A phenylalanine, in a loop just after two aspartates and a glycine, marks one side of this site on the ferric uptake regulation protein from Bacillota. Helical residues make up the rest, among them a glutamate, an isoleucine and a tyrosine. Every structure and binding effect described here was predicted by computation, and none was measured.

The target sequence: MQINIDEYKEILKTKGYKLTNQRKAILNTIIENVHEHLSCEEIFNLVSVDYPEIGIATIYRTIQLFENLNIVVKVNFDDGFSRYEIKENTNDHHHHHLICLKCGNILEVELDLLESLENTIESQEAFYITDHNVKFYGYCKDCKDL

The starting 87-residue minibinder: GRLERLLSMTPQDFFAEMREQIREMQRREVRMRAAGASDAEVERAKQAVYGALERLFPALILRQAGEEPPRDEALAALRVIYGDDAQ

Predicted structure:
């Protein structure tokens, strides 16, 4: 993933917001730790190292703003508090998560077959699907013991 | 009671308490499986506790902003996490 803070500055500006120093600090923290899938607490703890004056309320409201503007997405792995990652600026709209039940490792995968499933659902339920999100739980190769 | 104690914590202490409750749910999972609980029963208990923890976090945010959180909802979340000890 390519870090481009100026693109996010323009997204904010287009919606009537400024990329303040506080918002920049929070956004950079999320970008720099995208593969860690940080929780709100983890973002707060990391931001507080260099910006101790930024309170938890500011962190939370800023994350909500970024989520509402589609700058970040909330990801729930059902293992505690919700986590956040940068919404990718690419056509990578079908990545899904494989969650290892033993080590907690999270792998990203794209599924080519979901279009067929979606067509079947649309036909049977008379429903127009615009998006999906799929998670699989199991054991990675290092944790599998056959 | 416990709600006022939790909402009066620093964010750091609040998160430490919530992490301890996550660890307690993990220990409870081990006990449930040892007692013969199904995967479905364990998953339901985990989702109830983790969902309750997530409902308490906005209550802290409201308190930090000088607002009063919804007491009944926060107490319901505490009962899920702490049981009879929630009050």

The binder met the target with its second and third helices. Each design was compared with its parent, the best design up to that point.

The first mutation, F57->R, replaced a ring on the binder's third helix that lay against the target's C40, I56 and Y60. It left a weaker binder in the prediction, and the starting design remained the parent. The complex could not be modelled with confidence. A charged side chain was probably ill suited to this largely nonpolar patch.

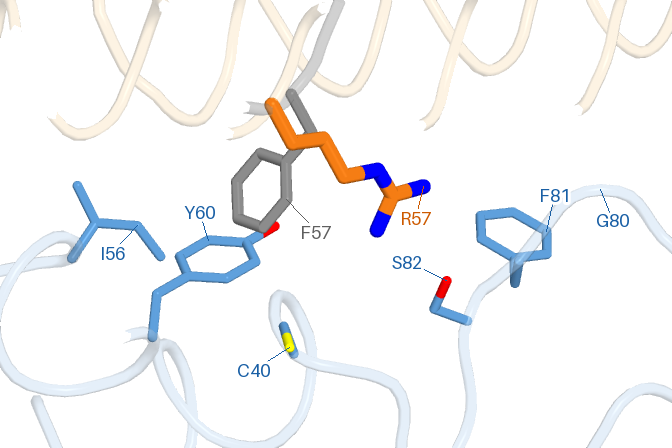
F57->R near target C40, I56 and Y60, with the old side chain gray, the new one orange and the target's residues blue. The close-ups each come from a single predicted structure, whose polar contacts are dashed; the description keeps to bonds found in a majority of the models.

The next design combined I22->V, in the second helix against the target's G80 and F81, with L62->A, at a third-helix position without a lasting contact. Set against the parent, it was computed to be better, and both mutations were kept. V22 held the same contacts, A62 grazed target R61, and binder E54 gained a salt bridge to target K74. Smaller side chains may have let the helices settle differently, but neither mutation was tested alone.

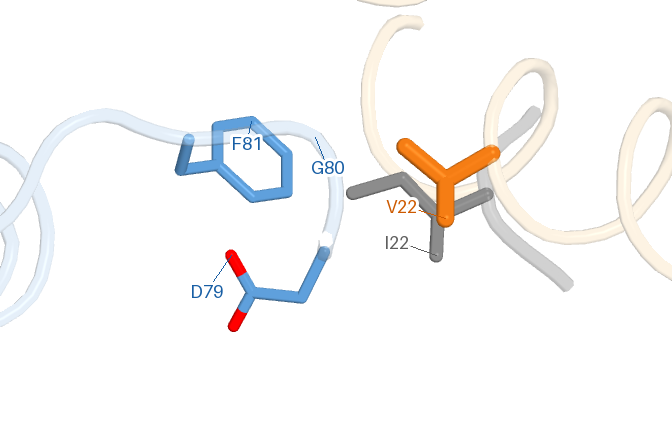
I22->V beside target D79, G80 and F81.

F15->R changed a second-helix residue that rested on the target's E41 and I56. With it came much looser predicted binding, and it was dropped. No reliable pose emerged. Although arginine could in principle pair with E41, the loss of a nonpolar ring against I56 probably mattered more.

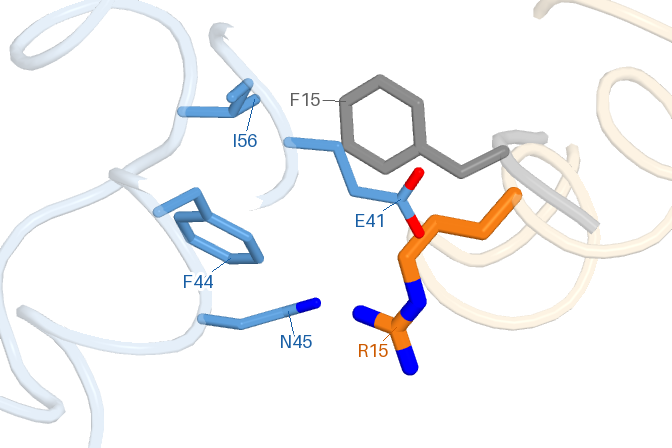
F15->R, laid onto the parent's pose, near target E41, F44 and I56.

I61->M altered the third helix where it touched the target's I56, A57, Y60 and R61. The mutation made for a far weaker predicted binder and was discarded. The model gave no dependable placement. Methionine is also hydrophobic, so the position seemed to need the compact, branched shape of isoleucine.

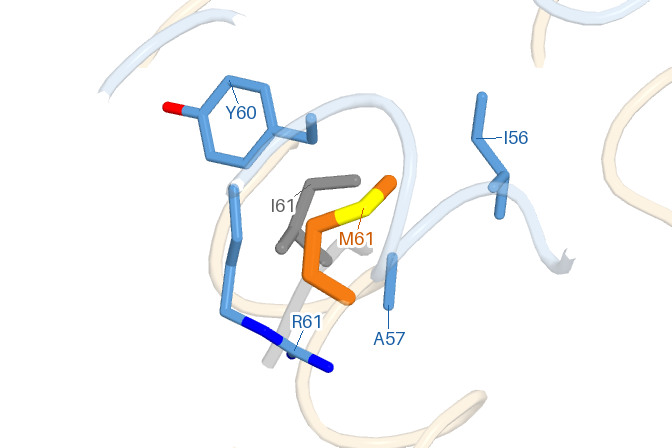
I61->M among target I56, A57, Y60 and R61.

R19->P and L53->E came together. In the second helix, R19 formed a salt bridge with target E41 and leaned on F81; in the third, L53 only brushed target G80. The pair compared very poorly with the parent in the calculation and was not kept. The binding geometry became uncertain. Proline removed the bridge and could have distorted the helix, while glutamate added charge near an acidic loop, so either might have been responsible.

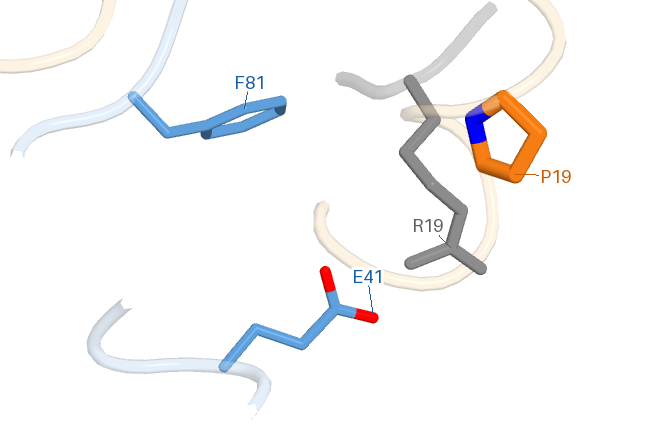
R19->P, laid onto the parent's pose, near target E41 and F81.

R19->F, on its own, put an aromatic ring in place of the same arginine between target E41 and F81. Predicted binding loosened sharply, and the parent stood. There was no trustworthy pose to inspect, but a ring cannot supply the positive charge that had complemented E41.

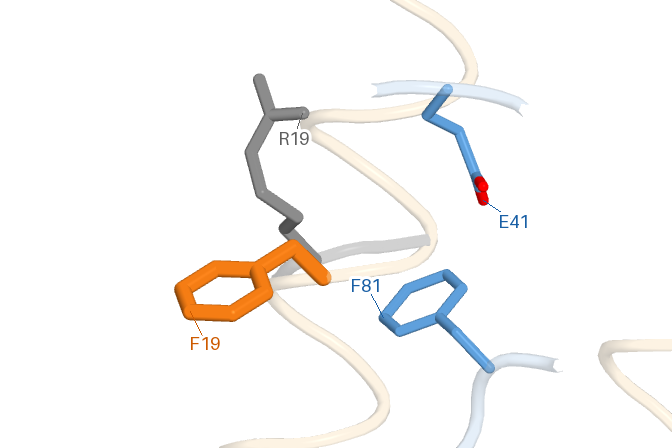
R19->F near target E41 and F81.

Two third-helix mutations followed: Q64->M, at a residue lying against target I56, and A65->V, at one in light contact with target A57 and R61. They left the binder weaker by prediction and were set aside. Both new side chains kept the old contacts, but binder P11 lost its contact with target F44, suggesting a small shift in fit.

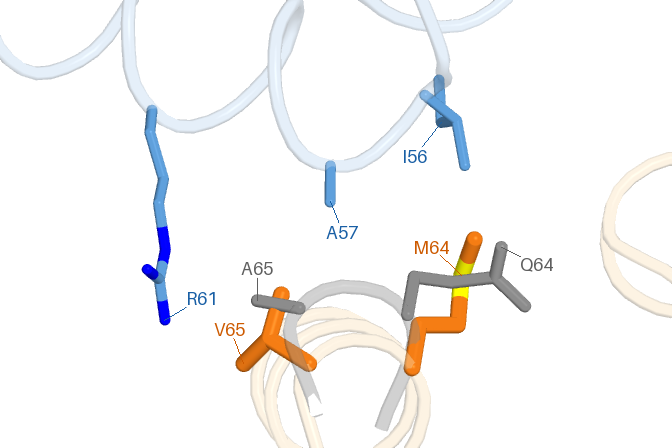
Q64->M and A65->V beside target I56, A57 and R61.

Q64->M was then made alone, again at the contact with target I56. Relative to the parent it was computed to be worse, and glutamine stayed. M64 still reached I56, and P11 again parted from target F44. This mutation was therefore enough to produce a setback without A65->V, and a more hydrophobic partner for I56 was no automatic gain.

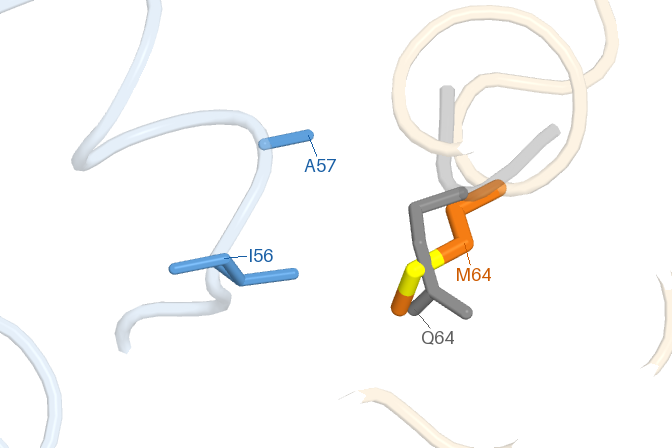
Q64->M beside target I56 and A57.

V22->R placed a long, charged side chain where valine met the target's G80 and F81. The prediction showed looser binding, so valine was retained. R22 kept both contacts and even added a hydrogen bond to the G80 backbone. That bond may not have repaid the cost of stripping water from arginine and restricting its motion.

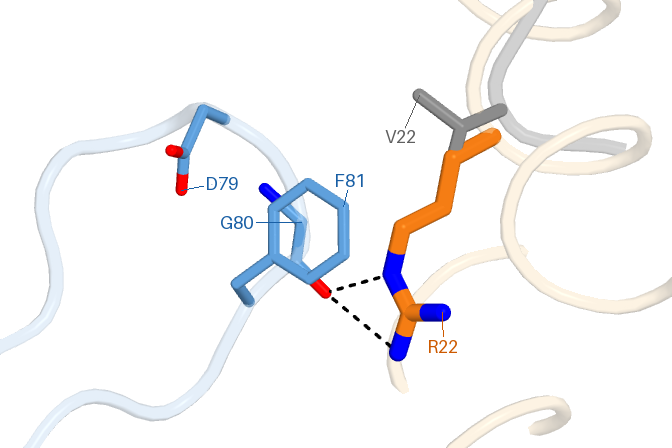
V22->R beside target D79, G80 and F81.

E54->P removed a third-helix glutamate that made a salt bridge with target K74 and a hydrogen bond with S82. It yielded a weaker predicted binder and went no further. P54 merely skimmed target G80 and S82. The lost polar contacts could have contributed, as could the strain of a proline within a helix.

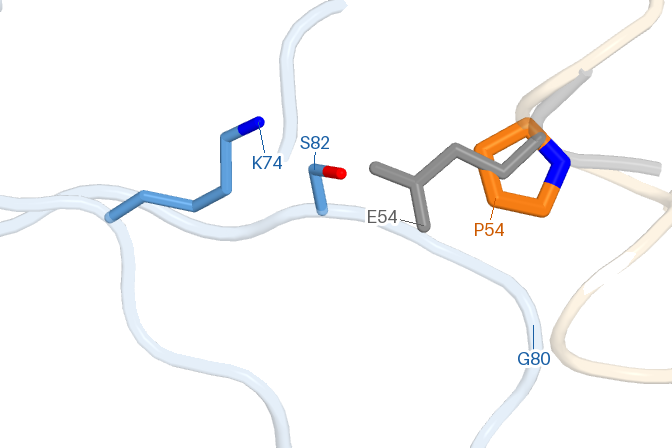
E54->P near target K74, G80 and S82.

L60->F enlarged a third-helix residue that had no consistent contact with the target. The design was computed to be better than its parent and took its place. F60 just reached target I56. The ring may have extended the nonpolar surface there or firmed up the binder's own packing, but so light a contact did not settle the cause.

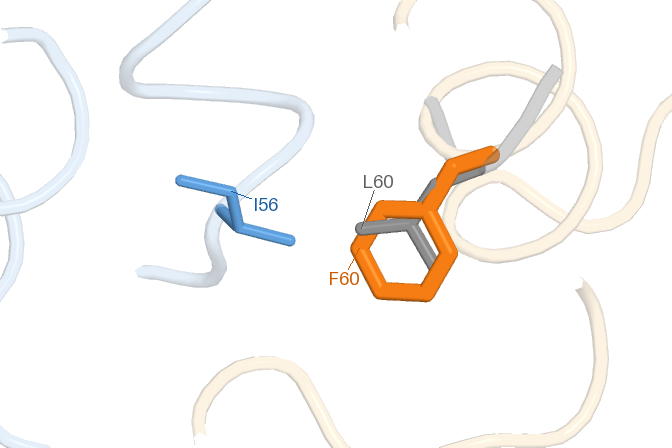
L60->F near target I56.

F15->Y added a hydroxyl to the ring resting on target E41 and I56, while E67->M replaced a binder loop residue that formed a salt bridge with target R61. Together they brought far looser predicted binding, and neither was kept. The complex could not be placed reliably. The hydroxyl may have fitted poorly, and methionine could not pair with R61, but the two effects were not separated.

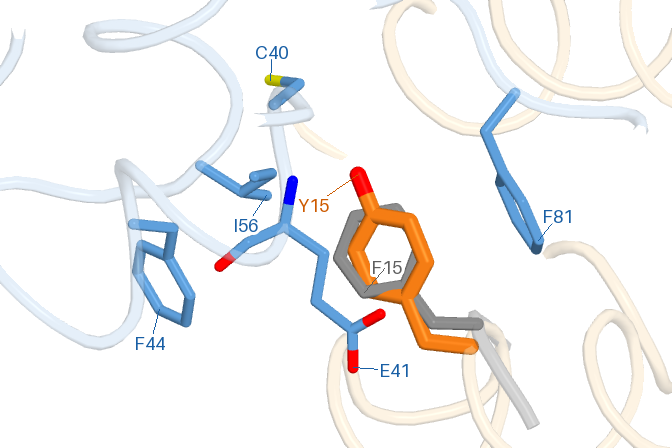
F15->Y near target E41, F44 and I56.

K46->Y and E54->D both lay in the third helix, where K46 grazed target D78 and E54 engaged target K74 and S82. The pair left a weaker binder in the model and was rejected. Neither new residue held a stable contact, although binder M18 came to rest on target F81. Aspartate may have been too short to reach its partners, or the loss of lysine near the acidic loop may have mattered.

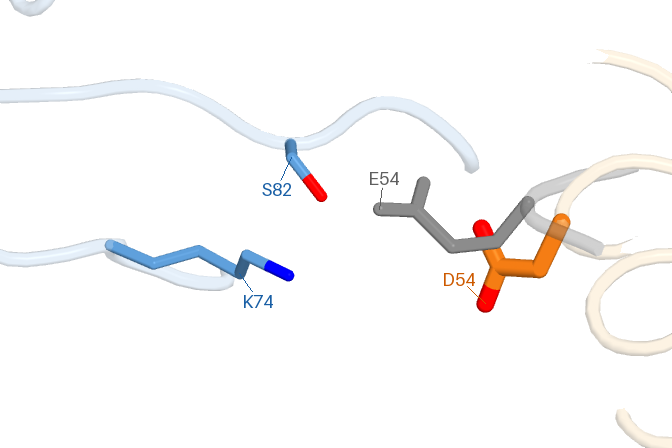
E54->D near target K74 and S82.

R19->Y returned to the arginine that bridged to target E41 and lay against F81. Compared with the parent, it was predicted to be worse and was not adopted. Y19 preserved the F81 contact but not the salt bridge, again pointing to a need for charge. The contacts did not explain why the setback was milder than with phenylalanine.

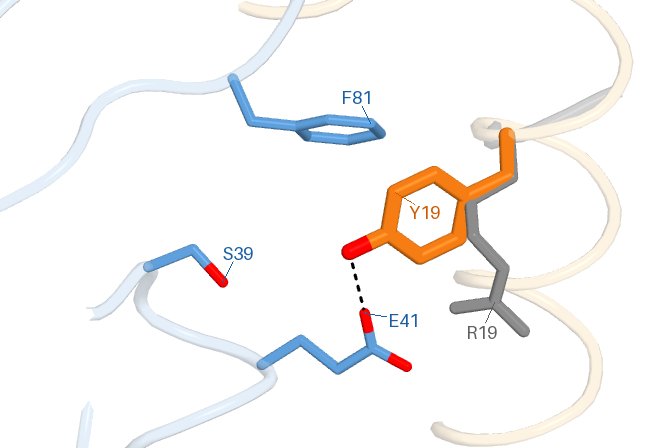
R19->Y near target S39, E41 and F81.

R19->L offered target E41 and F81 an aliphatic side chain in place of that arginine. Modelled binding became much looser, and arginine stayed. L19 still lay against F81 and had nothing to offer E41. Every replacement at this position had removed the positive charge and fared worse, which suggested that nonpolar contact alone was insufficient.

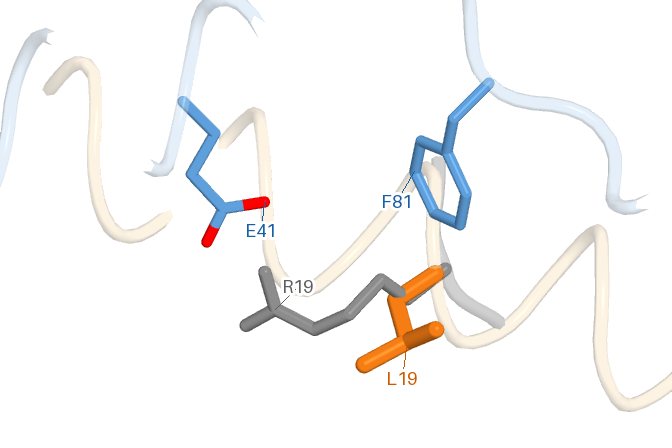
R19->L near target E41 and F81.

P58->L replaced a proline in the third helix that only brushed target Y60. It made the binder stronger in the prediction and was carried forward. L58 sat firmly against Y60, while binder E54 lost its links to target K74 and S82. Better cover of the aromatic ring, perhaps with a more regular helix, apparently outweighed that loss, so those polar links were not indispensable.

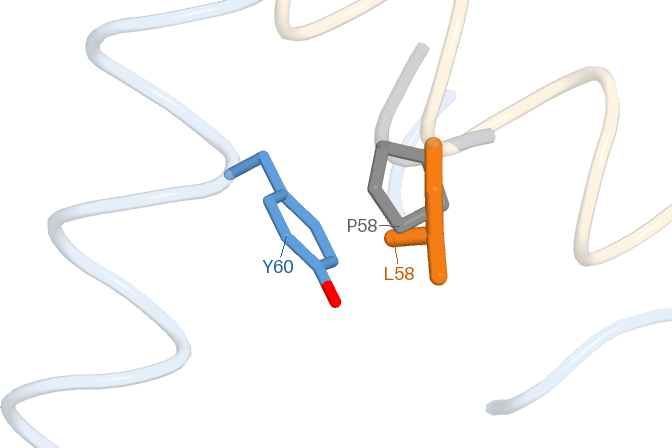
P58->L beside target Y60.

That design was the best overall, carrying I22->V, P58->L, L60->F and L62->A. It was predicted to bind far better than the starting design, and its interface was modelled with confidence.

The final sequence: GRLERLLSMTPQDFFAEMREQVREMQRREVRMRAAGASDAEVERAKQAVYGALERLFLAFIARQAGEEPPRDEALAALRVIYGDDAQ

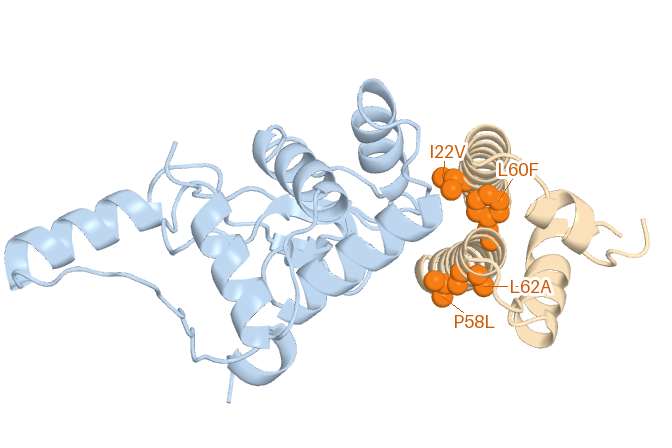
The final complex, with the target pale blue, the binder pale orange and the side chains that differ from the start as orange spheres.

The predictions favored a binder that covered the target's nonpolar patch around I56 and Y60 with well-fitted side chains. On the binder, this meant phenylalanine at 15 against I56 and E41, phenylalanine at 57 against C40 and Y60, branched isoleucine at 61 against I56, A57 and Y60, and leucine at 58 against Y60. Phenylalanine was preferred to leucine at 60, and glutamine to methionine at 64, while P11 rested on the target's F44 and I56. At the target's loop, a small nonpolar residue at binder position 22 suited F81, and binder Y50 covered G80.

Charge was favored where it had a partner. The clearest case was binder R19, which paired with target E41 while lying against F81. Binder E67 also paired with target R61, though it was never changed alone. The predictions argued against arginine at the nonpolar positions 15, 22 and 57, uncharged residues at 19, flexible methionine at 61 or 64, and new prolines in the contacting helices.